Interviewer: The target is an RNase H family protein from Lactobacillus delbrueckii: MEMTAFLESLKKLEQLGLTQQTLLFVLNSQYVIKSVSDTKDGPAWMKSWKKRDWKTANGKPVANQELWQDIDRELDKFDSSKLKFAWLRSTVSDAGSDFVDSLLIKRMDE

The starting design is a 77-residue minibinder: SDDEEYAKAVLNIAKKTSEKNVVVIRRAPAKDYAEVAAKVKKALKKLPKDYKFIPVLEFPAKDSKYVFAVYIFEFPN

Computed backbone of the complex, before any changes:
């Protein structure tokens, strides 16, 4: 699951001493990107999840809540203004590449 | 190959954004991980660049036919 790989990449970057560097993440999943970063399609979904105490409107837990909470805790160790995201499909040519400009705004609670 | 095209796409993204540290998370078949990593490294050597490549490997939970390979690219200033 790409969420797990993203979490483990954050842990590895911390071990390498890169938490304060500008980092561009190239991910295969729009789900992870839209969850953690503002995109042209809207603000990061985690902003709403955190405001709602990780519940949906029906009062049920957000899917994969515990894993997202782990990701949120690891992201707290990073400079959120320096995290950037791009989407790249698993099968790609330059002519067929999809590219999403995005910026993670994790610590900008609005 | 898919691996060469993927490596070129990553480098184009890095160039377009002017970023020094690029973290790539790629899905690969679990049995082919070492071969995939070698093919990506070979493809990157064909491109005119001055960067460092750091492979980071993670295997998902049991039952998965795939792993997500994590690569870190450090480009010079």
């Amino acid at each position: 699951m790409e969420m797990t790989a993203f979490l483990e990449s954050l842990k590895k970057l911390e071990q390498l001493g890169l938490t304060q560097q500008t980092l561009l993440f190239v991910l295969n999943s729009q789900y992870v990107i839209k969850s953690v970063s503002d995109t042209k399609d809207g603000p990061a979904w985690m902003k709403s999840w955190k405001k709602r105490d990780w519940k949906t409107a029906n009062g049920k837990p957000v899917a994969n809540q515990e894993l997202w909470q782990d990701i949120d805790r690891e992201l707290d160790k990073f400079d959120s203004s320096k995290l950037k995201f791009a989407w790249l499909r698993s099968t790609v040519s330059d002519a067929g590449s999809d590219f999403v400009d995005s910026l993670l705004i994790k610590r900008m609670d609005e | 190959s898919d691996d060469e095209e993927y490596a070129k796409a990553v480098l184009n993204i890095a160039k377009k954004t002017s970023e020094k540290n690029v973290v790539v998370i790629r899905r690969a078949p679990a049995k082919d991980y070492a071969e995939v990593a070698a093919k990506v490294k070979k493809a990157l050597k064909k491109l005119p660049k001055d960067y460092k490549f750091i492979p980071v490997l993670e295997f998902p939970a049991k039952d998965s036919k795939y792993v997500f390979a994590v690569y870190i690219f450090e480009f010079p200033n």

Where do they meet?

Designer: Binder strand 1 pairs through backbone hydrogen bonds with target L24 and V26. Binder helix 1 covers target V26, A86 and L88, while strands 2 and 3 meet the target's N-terminal helix. Every structure and outcome here is a computational prediction, not a measurement.

Interviewer: Call the best design so far the reference. How does the first step, K16N/F68Y in the binder, compare?

Designer: It is level by the score, so the start remains the reference. Position 16 in helix 1 has no stable contact either way. On strand 3, tyrosine meets target M1, E2 and A5 as phenylalanine does, with no evident use for its hydroxyl.

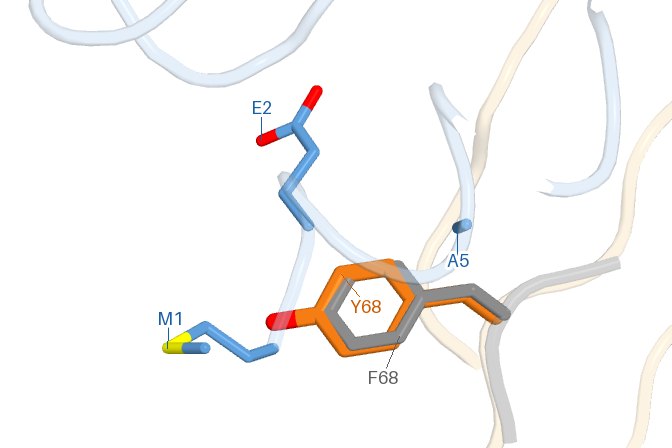
F68Y beside target M1, E2 and A5, with the old binder overlaid on the new pose, the old side chain gray, the new orange and target residues blue. Here and below, any dashes link polar atoms that lie close in one sampled model; the discussion ignores those that don't recur across predictions.

Interviewer: What about E19N/R26F?

Designer: That is inferior by the score and is dropped. Neutral asparagine at loop position 19 keeps target L24 but loses the salt bridge to K84. On strand 1, position 26 gives up a faint contact with target S90. The pose shifts, and either replacement could be responsible.

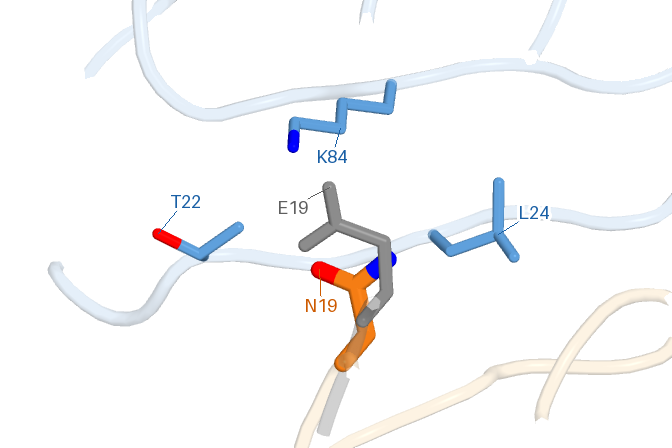
E19N with target T22, L24 and K84.

Interviewer: And P55R/K62E?

Designer: Superior by the score, it becomes the reference. R55 on strand 2 now lies against target K12, despite their like charges, and loop residue E62 grazes target M1. Elsewhere, binder D3 hydrogen-bonds to target S93, and binder P29 meets target V92 and S93. The wider interface may explain the gain.

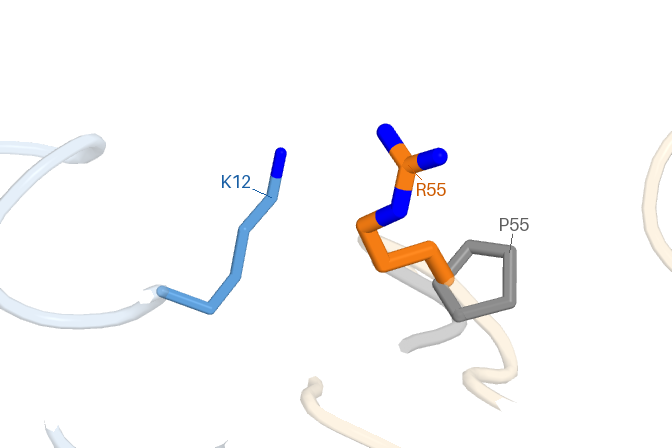
P55R with target K12, the old binder overlaid on the new pose.

Interviewer: How does K15R/F68Y fare?

Designer: The score is about unchanged, and the reference stays. Position 15 in helix 1 loses a marginal contact with target E110, and Y68 again has the same partners as phenylalanine. Either ring seems to suit that patch.

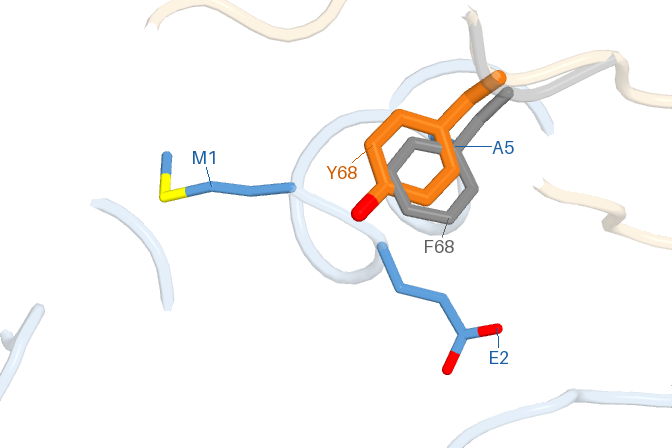
F68Y against target M1, E2 and A5.

Interviewer: What comes of R27L/F75E?

Designer: It is inferior by the score and is discarded. The pose is different: binder L27 on strand 1 takes the role binder I25 has at the start, against target A5, F6, V26 and L27, which suggests the strand pairing has slipped. Loop position 75 also loses target R107, although glutamate could in principle pair with arginine.

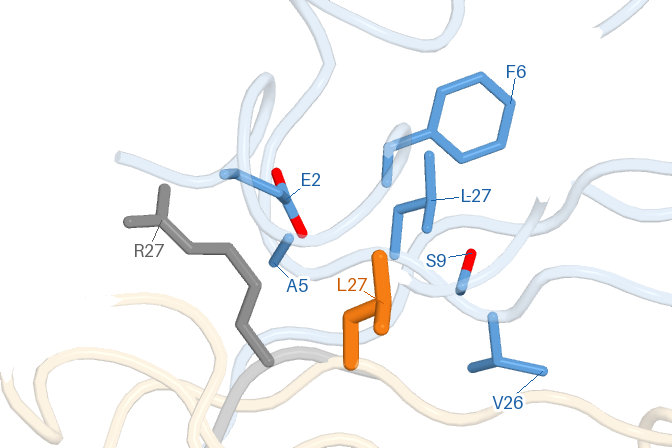
R27L with target A5, F6, V26 and L27, the old binder overlaid on the new pose.

Interviewer: And E19A/F59V?

Designer: This pair is superior by the score and is carried forward. Alanine keeps target L24, and the reference already lacks the K84 salt bridge, so removing the charge may cost little. On strand 2, the smaller, strand-favoring valine meets target T4 as well as A5 and E8. Binder K20 gains a backbone hydrogen bond with target T22, extending the pairing. Neither replacement can be credited alone.

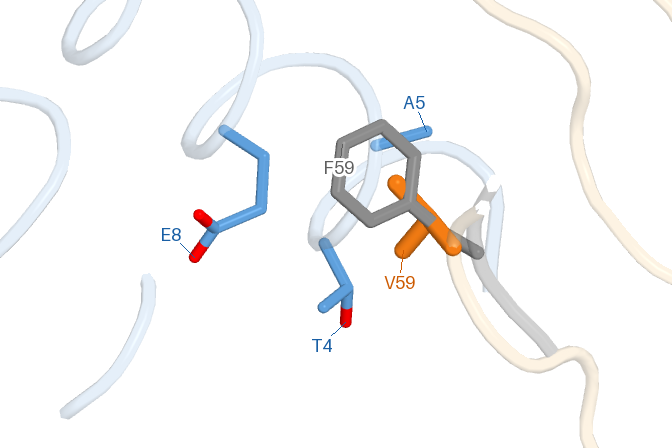
F59V against target T4, A5 and E8.

Interviewer: What does I13A/A14G/E62P do?

Designer: It roughly ties by the score and is not kept. In helix 1, the shortened residue 13 only grazes target L24 and A86, and position 14 stays marginal. Proline 62 loses target M1. Binder T17 gains target K84, perhaps offsetting the thinner packing.

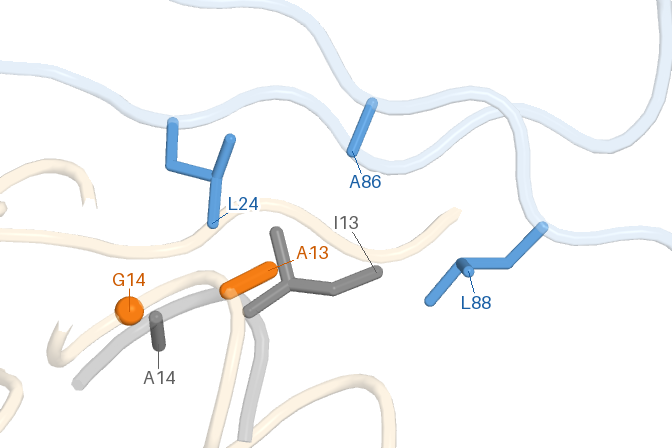
I13A/A14G with target L24, A86 and L88.

Interviewer: And Y6W/A7K/K20I?

Designer: By the score it is inferior, so the reference holds. In helix 1, Y6 hydrogen-bonds to the backbone of target L88 and rests against L88, S90 and F99, whereas tryptophan only brushes L88. A7 fits against target F99, S102 and L103, while lysine keeps just L103. Loop residue I20 retains the backbone bond. The pose shifts, plausibly because this helix face lacks room for larger side chains.

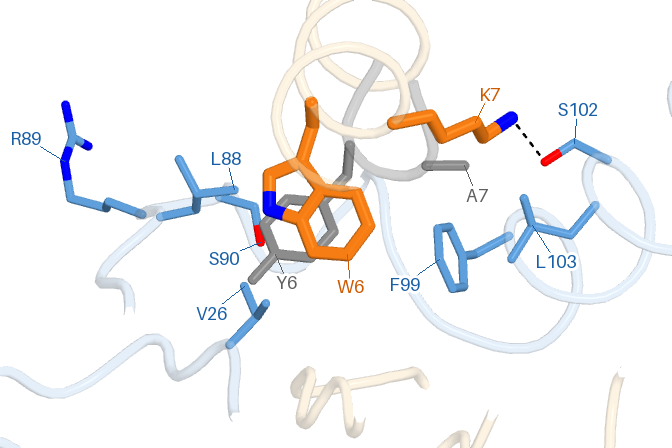
Y6W/A7K with target L88, S90, F99, S102 and L103.

Interviewer: How about A9I/R27F?

Designer: The score hardly moves, and neither is adopted. Isoleucine in helix 1 meets target L88 just as alanine does. Phenylalanine loses the arginine's contact with target V92, which appears dispensable.

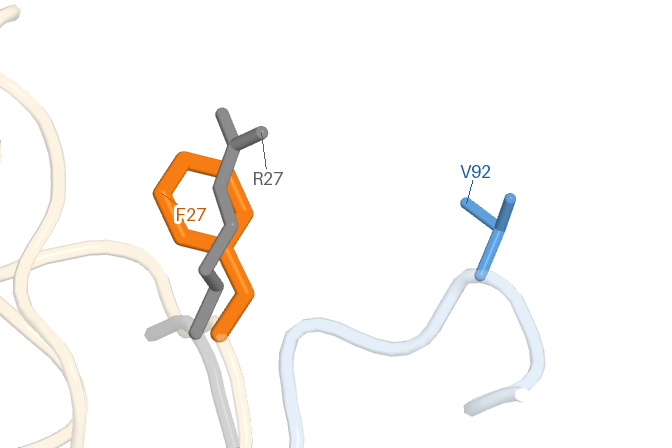
R27F near target V92.

Interviewer: What happens with D3N/R26T?

Designer: It is comparable by the score, leaving the reference in place. Asparagine in helix 1 removes a like-charge approach to target D98 but loses the hydrogen bond to S93. Threonine gives up hydrogen bonds to target S90 and T91 and packing against F99. Reduced repulsion might balance those losses.

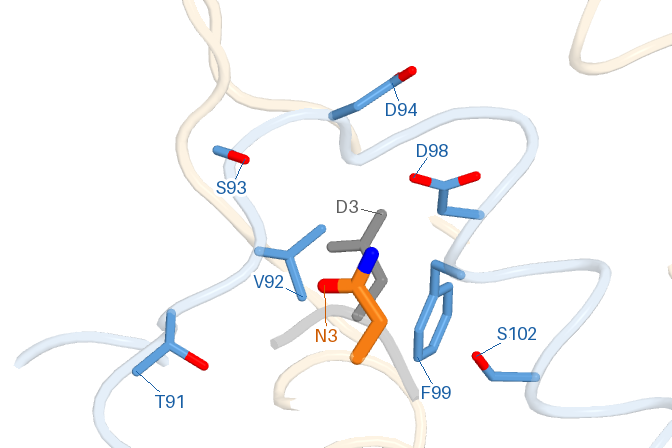
D3N with target V92, S93, D98 and F99.

Interviewer: And R26I/P29L?

Designer: Level by the score, it is set aside. Isoleucine keeps target F99 without the arginine's hydrogen bonds, and position 29 on strand 1 trades target V92 for a slight touch of D94. The bonds from binder R26 therefore seem inessential.

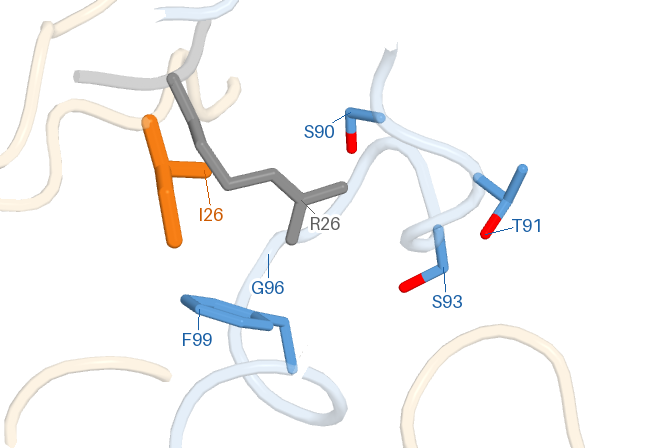
R26I with target S90, T91 and F99.

Interviewer: Where does K39N/E62Y land?

Designer: About even by the score, so nothing is carried over. Position 39 in helix 2 meets target S97 with either polar side chain, and the bulkier tyrosine only skims target M1.

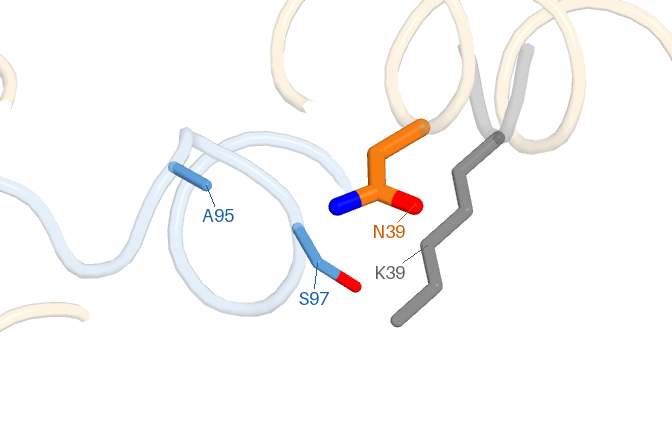
K39N with target A95 and S97.

Interviewer: And K8R/Y66V?

Designer: It matches the reference by the score and is left behind. Arginine in helix 1 puts a positive charge close to target K106, while valine on strand 3 no longer reaches target V92. The pair shows no clear net cost.

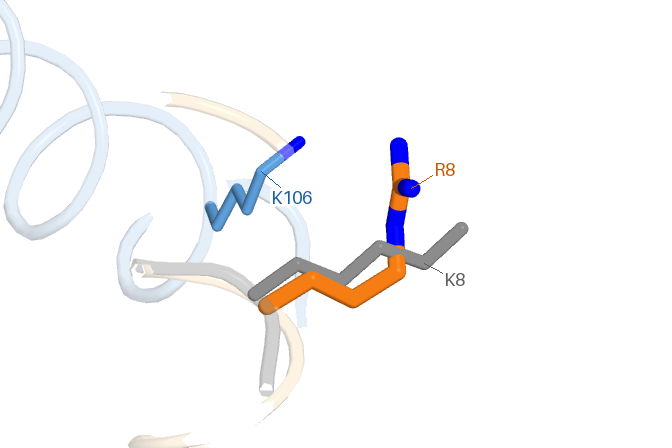
K8R near target K106.

Interviewer: What about K46L/Y51Q?

Designer: That step is superior by the score and gives a new reference. Position 46 in helix 2 has no lasting contact before or after, and loop position 51 loses target L104 and R107, so direct contacts do not explain it. However, binder K39 gains target V100 and D101, and binder A43 gains target L104. Helix 2 may be settling closer to the target's C-terminal helix.

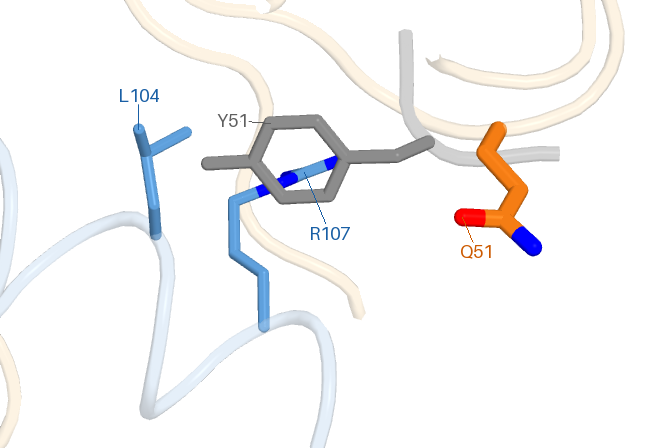
Y51Q with target L104 and R107.

Interviewer: How does K52L/R55F compare?

Designer: It is far inferior by the score and is rejected. Loop residue L52 finds target L18, but F55 loses target L16, along with the like-charge approach to K12. The pose shifts, and distant contacts go, including the hydrogen bond from binder Y6 to target L88. Swapping these charges for hydrophobic groups may favor a poorer placement, though the two effects cannot be separated.

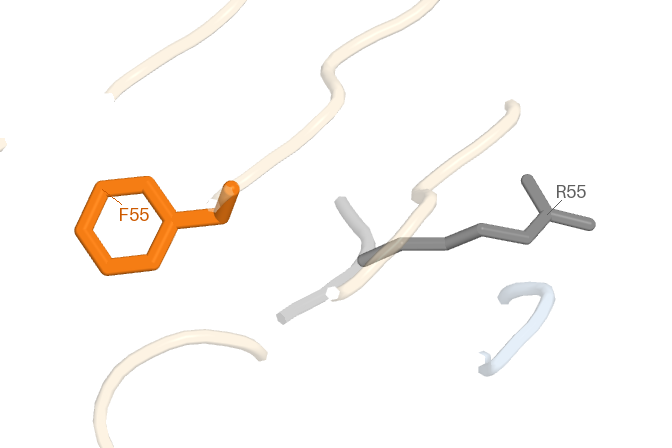
R55F, the old binder overlaid on the new pose, with no target residue near enough to draw.

Interviewer: And E5R/N12S/L44I?

Designer: It is superior by the score and becomes the reference. Positions 5 and 12 in helix 1 and 44 in helix 2 make no stable target contact in either form, so the effect is presumably indirect. Binder D3 gains a hydrogen bond to the backbone of target F99, binder A7 meets target L103, and binder E35 hydrogen-bonds to target S97.

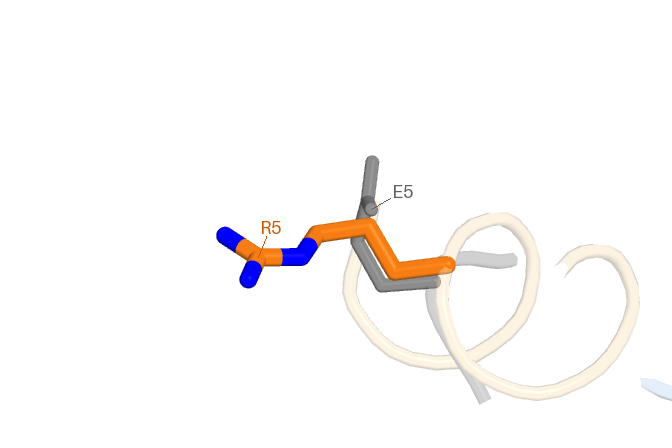
E5R, with no target residue near enough to draw.

Interviewer: Which design is best overall?

Designer: The one carrying P55R/K62E, E19A/F59V, K46L/Y51Q and E5R/N12S/L44I. It is far superior to the start by the score, with a confidently predicted interface: SDDERYAKAVLSIAKKTSAKNVVVIRRAPAKDYAEVAAKVKKAIKLLPKDQKFIRVLEVPAEDSKYVFAVYIFEFPN

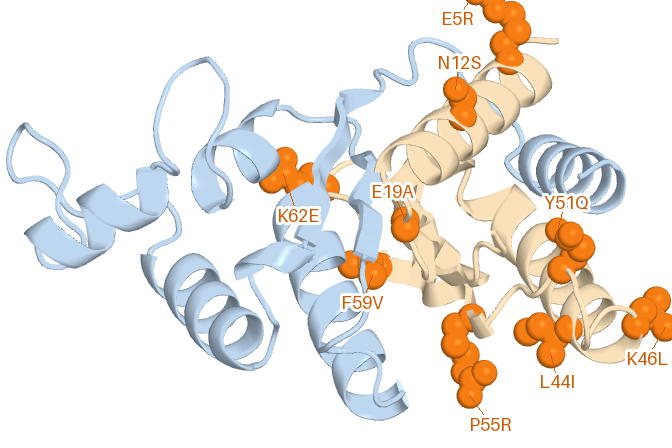
The final complex, with the target pale blue, the binder pale orange and side chains that differ from the start as orange spheres.

Interviewer: What does this target want from a binder?

Designer: The predictions favor backbone pairing between binder residues 20 to 25 and target T22, L24 and V26, with branched hydrophobic side chains at 22 to 25. Against the target's N-terminal helix, they favor binder V59, V70 and I72, with either phenylalanine or tyrosine at 68.

In helix 1, they favor tyrosine at 6 and a small residue at 7, facing target L88, F99 and L103. Helix 2 offers nonpolar V40 and A43 to target V100 and L104. Charged residues complete the final model: binder E4, R26 and K39 form salt bridges with target K106, D94 and D101, respectively, although 26 and 39 tolerate some replacements in earlier steps.

The predictions argue against enlarging 6 and 7 together, making both 52 and 55 hydrophobic, or adding a leucine at 27 that may compete with I25. These warnings are inferred from combined replacements, but every inferior step also moves the pose, so the predictions favor changes that preserve the binder's placement.